Our target is a RelE/ParE family toxin from a type II toxin-antitoxin system in Dietzia. The site is a mostly helical surface, where hydrophobic side chains lie among charged ones.

Here is the target: MATFRLSESARDDIASILWWSFEQFGDQARKRYEALIVAAIRDAASASDVPGLVERPELGDGVVSWHLSNSRGRSSGGRVGRPRHFLVCRFDGGVLVVGRVLHDAMDVGQHVDPAHDWD

And here is the starting binder, a nanobody: DVQLVESGGGLVQPGGSLRLSCAASGRTSSIFATGWFRQAPGKAREFVVAIVGVFILRDAVSLEGRFTISRDNAKNTVYLQINSLRPEDTAVYYCASIVRTSSFRAYDEDNYNYWGQGTLVTVSS

Modelled complex:
Amino acid sequence: MATFRLSESARDDIASILWWSFEQFGDQARKRYEALIVAAIRDAASASDVPGLVERPELGDGVVSWHLSNSRGRSSGGRVGRPRHFLVCRFDGGVLVVGRVLHDAMDVGQHVDPAHDWD
Amino acid sequence: DVQLVESGGGLVQPGGSLRLSCAASGRTSSIFATGWFRQAPGKAREFVVAIVGVFILRDAVSLEGRFTISRDNAKNTVYLQINSLRPEDTAVYYCASIVRTSSFRAYDEDNYNYWGQGTLVTVSS
Repeated sequence: MATFRLSESARDDIASILWWSFEQFGDQARKRYEALIVAAIRDAASASDVPGLVERPELGDGVVSWHLSNSRGRSSGGRVGRPRHFLVCRFDGGVLVVGRVLHDAMDVGQHVDPAHDWD
Repeated sequence: DVQLVESGGGLVQPGGSLRLSCAASGRTSSIFATGWFRQAPGKAREFVVAIVGVFILRDAVSLEGRFTISRDNAKNTVYLQINSLRPEDTAVYYCASIVRTSSFRAYDEDNYNYWGQGTLVTVSS
């Protein structure tokens, strides 16, 4: 019964990630990564005490991250070898809000805009 | 090499509902995203909603929860369910697909490579 919402920035991030997977590796790879993102959102929305939610106070009060690798075993698609993305989230009234989906090699401070990324 | 055909438009009363269909043929496995746009008389074409895989994109302000996109992969068909129709929903509705783009924004019509001919929805009392 966990509920979630995607910000516009998170939806754009997801679409870009899936486009890149589709363009580079075809529709089956896109489907596998899509299923992993779905599993990650569900896992993050349900997590209260599980290892995997990492506090990110440098990104804002109550901000947490969830690396997609933590959800590989719960994806409904085929296996994704080495996922390189993480969710940037916070909870608002018990609802998980996914603000961004970023590559783990990025400089996160330059890619999260607290004024726009939670809408 | 992708063809899109909309259907399901017509005349309805305010408060009514319609289900529009966008049937795809040709190289349908090359389609990354499908979107709906609409153009009211005398206005610019505007984004309604799009689907990318299982992720549904929409403009929450303009939709007010009345427009729902869905897909039937077996039929290569995307649907737009329009509920609680209002006179301002009168427009030609177009479906469009993204096969390739240099930068992805689902609401930007310039990213859509293939377009249907449109289906007219008229809402009048």

Every structure and outcome you will meet is computed, and none is measured. Numbering runs sequentially along each chain, without an antibody scheme.

In the starting model, the binder's CDR1 rests F32 against target L18, W19 and F22. From CDR2, F55 sits among target L6, I14, L18, E34, I37 and V38, while V54 makes a backbone hydrogen bond to target E34 and L57 leans on target R11. CDR3 puts T101 on target W19 and F104 on target A15. We compare each mutant of the binder with the best design so far, which I'll call the reference.

We begin with F32R, which is predicted to diminish binding sharply. The phenylalanine lies on target L18, W19 and F22, and with arginine there the binder cannot be placed reliably. A charged side chain is probably a poor partner for that hydrophobic patch.

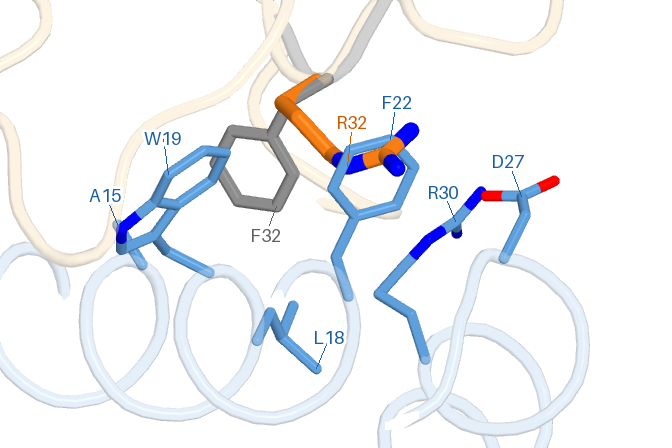
F32R laid onto the earlier pose near target A15, L18, W19, F22, D27 and R30, with the old side chain gray, the new one orange and target residues blue. Throughout, dashed lines are the polar contacts of just the one model drawn; the description keeps to bonds found in a majority of the models.

G53N, in CDR2, also gives a large predicted loss. The glycine just grazes target R30 and E34, and the mutant has no dependable pose. There may be little room for a side chain, or the loop may need glycine's backbone freedom.

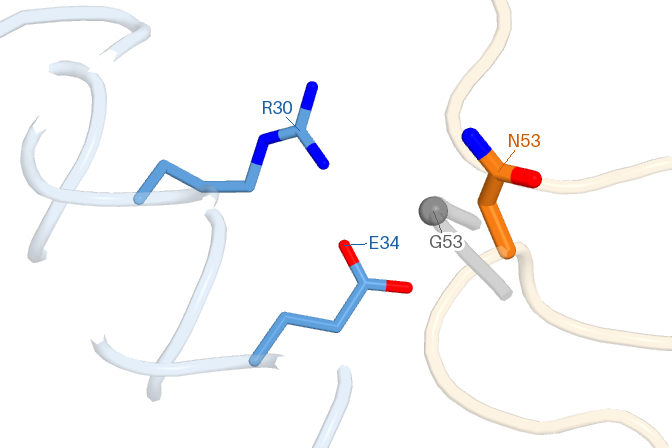
G53N beside target R30 and E34.

With S29T, in CDR1, predicted binding is about the same. Serine and threonine both merely brush target F22. Elsewhere, binder I56 picks up a backbone hydrogen bond to target R11, to no evident benefit, so the starting design remains our reference.

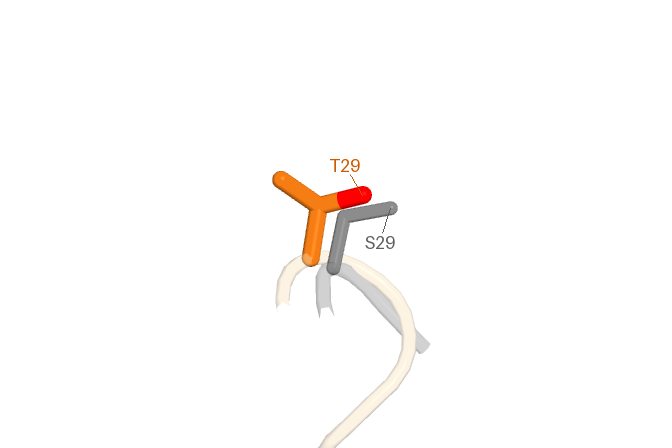
S29T, with no target residue close enough to draw.

In CDR3, R100P is predicted to diminish binding greatly. The arginine hardly touches target W19, yet the mutant yields no convincing complex. Proline restricts the backbone and removes its amide hydrogen, so I suspect a distorted loop.

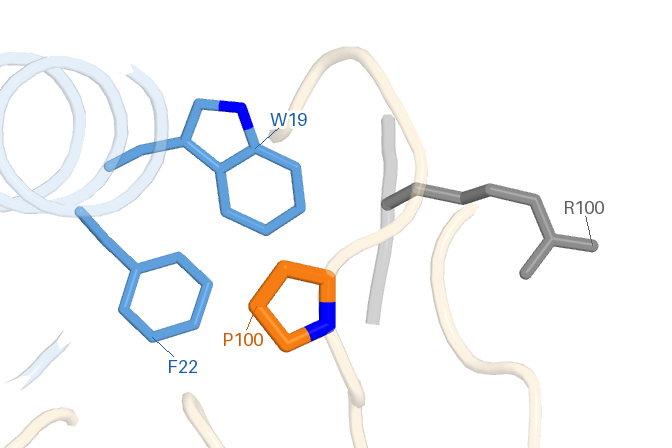
R100P near target W19 and F22.

Back in CDR2, I56V brings a predicted gain and becomes the reference. Valine is a carbon shorter than isoleucine, with the same branching near the backbone. Both only skim target R11, so the contacts don't explain the improvement.

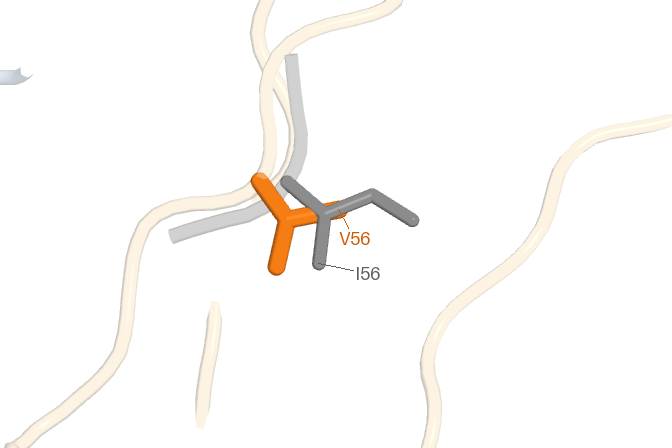
I56V, with no target residue within drawing range.

Now take L57M+D59N+R100K+N111I, which is predicted to boost binding, so all four mutations carry forward. Methionine lies against target R11 and A15, as leucine does in the I56V design, and lysine keeps arginine's faint touch on target W19. Binder positions 59 and 111 make no lasting contact before or after. Flexible methionine may fit the helix better, but we cannot credit any single mutation.

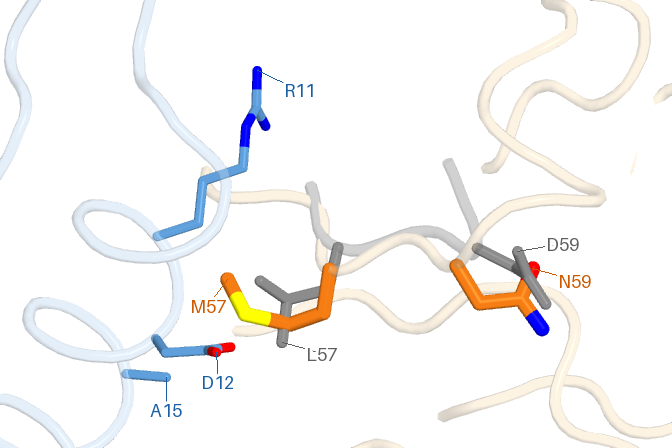
L57M and D59N with target R11, D12 and A15.

For S30N+F32L+V52L+G53Q, the result is a large predicted loss. In the reference, F32 covers its hydrophobic patch, V52 rests on target L18, S30 brushes target F22, and G53 grazes target R30 and E34. The mutant's placement is too uncertain to read new contacts. Losing the ring or crowding CDR2 could each be responsible.

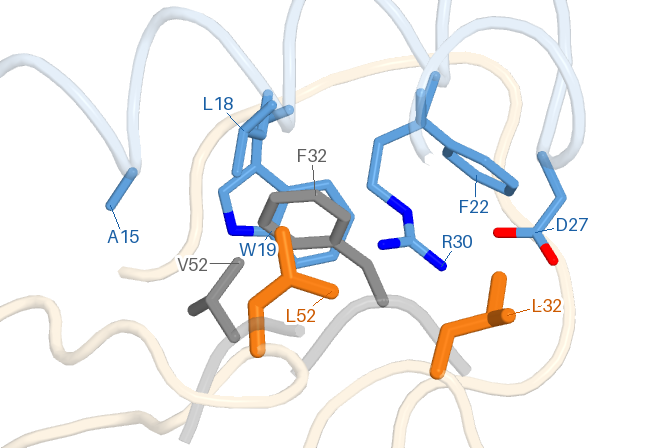
F32L and V52L with target A15, L18, W19, F22, D27 and R30.

What about F32Y? It is predicted to diminish binding severely. Phenylalanine's contacts with target L18, W19 and F22 give way to a model with no trustworthy pose. Tyrosine adds only a hydroxyl, which suggests that extra length or polarity is hard to accommodate here.

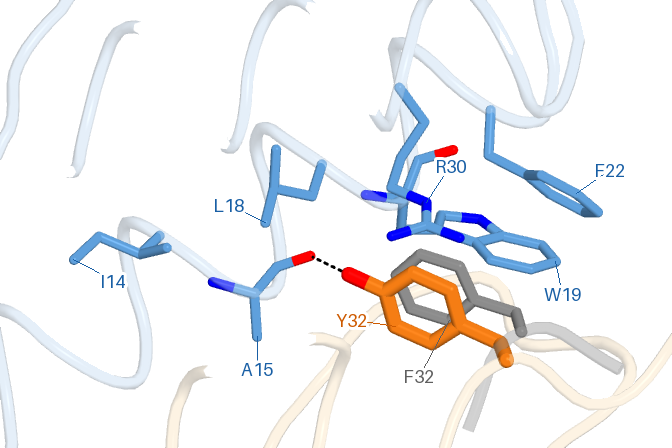
F32Y among target I14, A15, L18, W19, F22 and R30.

S30M+F32M+V52K+F55R produces a large predicted loss as well, with no reliable binding position. Besides changing the residues facing target W19 and F22, it puts positive charges where V52 meets target L18 and where F55 meets target L6, I14, L18, E34 and V38. Burying charge is generally costly, though these mutations cannot be separated.

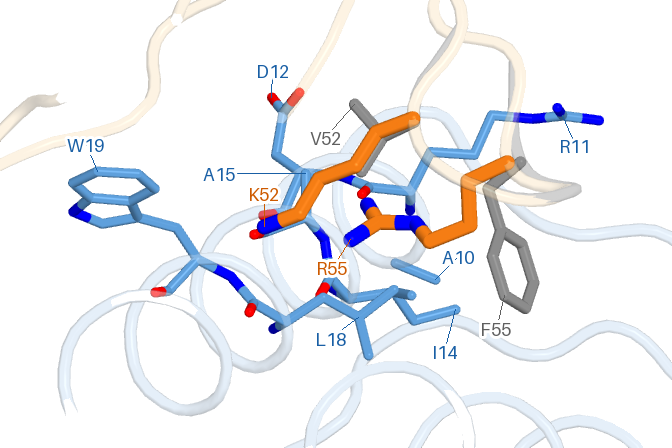
F55R and V52K laid onto the earlier pose, with target residues including R11, I14, A15 and L18.

F55M on its own is predicted to diminish binding steeply. The ring nestles against target L6, I14, L18, E34 and V38, whereas methionine leaves the complex poorly defined. Since methionine is also hydrophobic, the pocket seems to need the ring's bulk and shape.

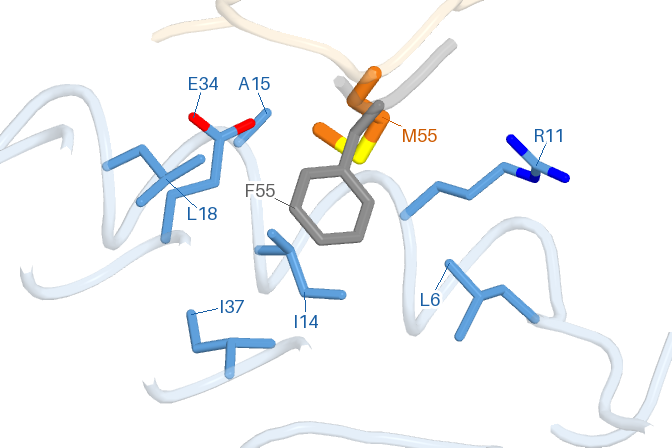
F55M with target L6, R11, I14, A15, L18, E34 and I37.

I98V, in CDR3, is predicted to boost binding, and it joins the reference. Neither side chain has a steady contact with the target, but the binder's framework residue L63 now settles against target E8. Perhaps the smaller side chain lets the binder shift, making this an indirect effect.

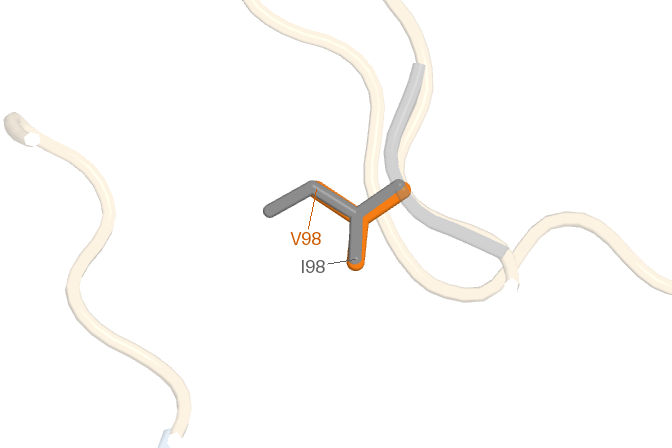
I98V, with no target residue near enough to show.

Next door, V99T leaves predicted binding essentially unchanged, and we keep valine. The two side chains are similar in shape, and both touch target W19 and F22 only lightly, which may be why the hydroxyl matters so little.

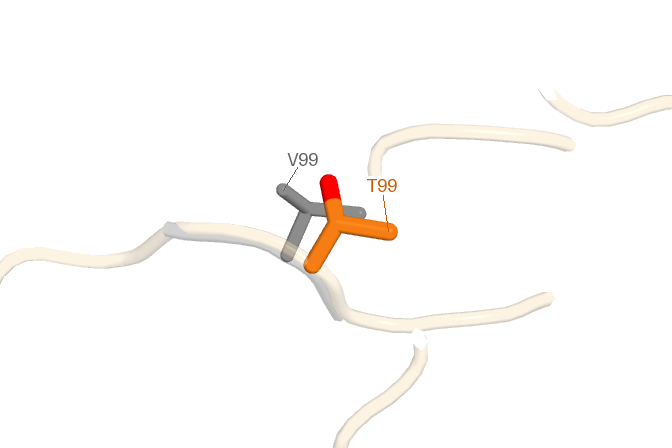
V99T, with no target residue close enough to appear.

The combination F32L+V54S+V99P+S102K gives a large predicted loss. It replaces the ring on target L18, W19 and F22, the valine held against target E34, and two CDR3 residues that skim target W19. No credible pose emerges. Poorer packing and a loop constrained by proline are both plausible causes, but neither is isolated.

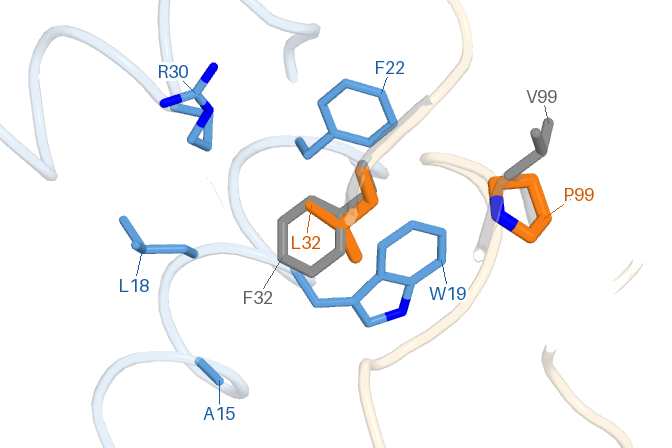
F32L and V99P laid onto the earlier pose, near target A15, L18, W19, F22 and R30.

R58H, in CDR2, makes no appreciable difference to predicted binding, so arginine stays. Arginine forms a salt bridge with target E8 but also sits near the positive charge of target R11. Histidine scarcely reaches either, and binder L63 loses its contact with E8. The lost attraction and the relieved repulsion may roughly cancel.

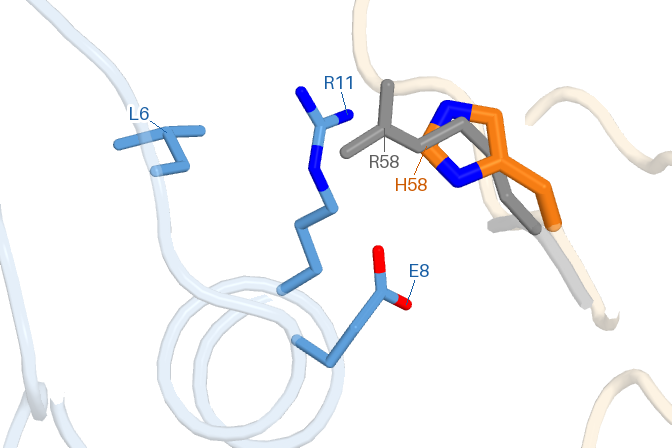
R58H beside target L6, E8 and R11.

With F104H, in CDR3, we get a large predicted loss. Phenylalanine presses on target A15 and W19, while the histidine mutant cannot be positioned with confidence. Its smaller, more polar ring presumably covers that nonpolar surface less well.

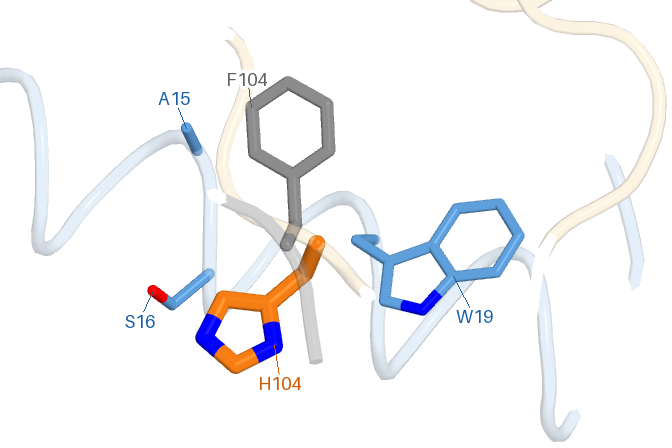
F104H with target A15, S16 and W19.

F32Y, this time in the reference carrying I98V, is predicted to diminish binding, though less drastically than before. Here we have a pose to read. Tyrosine keeps the packing on target L18, W19 and F22 and adds hydrogen bonding to the backbone of target A15 and W19, while binder L63 loses touch with target E8. The new bonding may not repay the cost of burying a hydroxyl, and phenylalanine stays.

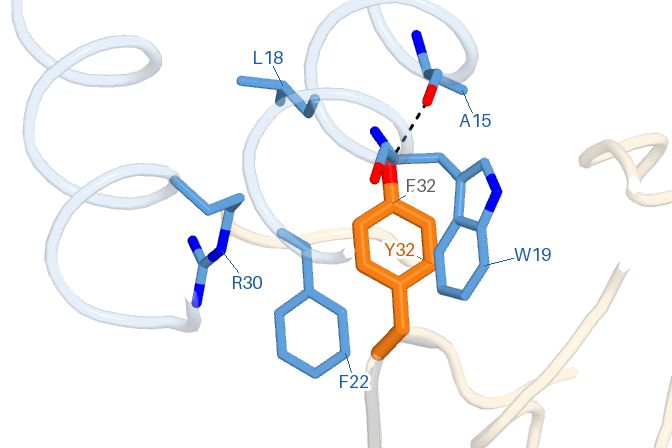
F32Y with target A15, L18, W19, F22 and R30.

The best design overall is therefore I56V+L57M+D59N+I98V+R100K+N111I, a large predicted gain over the start.

Here is its sequence: DVQLVESGGGLVQPGGSLRLSCAASGRTSSIFATGWFRQAPGKAREFVVAIVGVFVMRNAVSLEGRFTISRDNAKNTVYLQINSLRPEDTAVYYCASVVKTSSFRAYDEDIYNYWGQGTLVTVSS

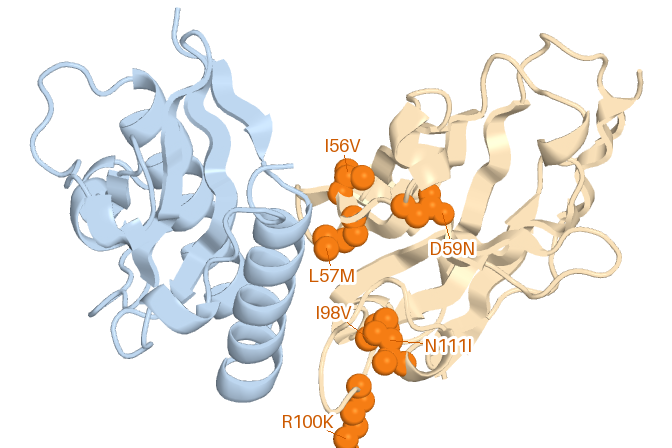
The final complex, with the target pale blue, the binder pale orange and side chains that differ from the start as orange spheres.

So what does this target want from a binder? The predictions favor phenylalanines on its hydrophobic surface: F32 on target L18, W19 and F22, F55 in the pocket around target L6, I14, L18 and V38, and F104 on target A15 and W19. Even tyrosine, methionine and histidine, respectively, bring predicted losses.

Around those rings, the final model places nonpolar V52 on target L18 and M57 along target R11, D12 and A15. Backbone hydrogen bonds link binder V54, V56 and T101 to target E34, R11 and W19, respectively. Binder R58 and L63 meet target E8, although those contacts appear dispensable.

The predictions also favor keeping glycine at binder position 53, avoiding proline at 100, and keeping charge and polarity out of the phenylalanine positions. The predicted gains come from changes around that core, most clearly the trimming of isoleucine to valine at 56 and 98.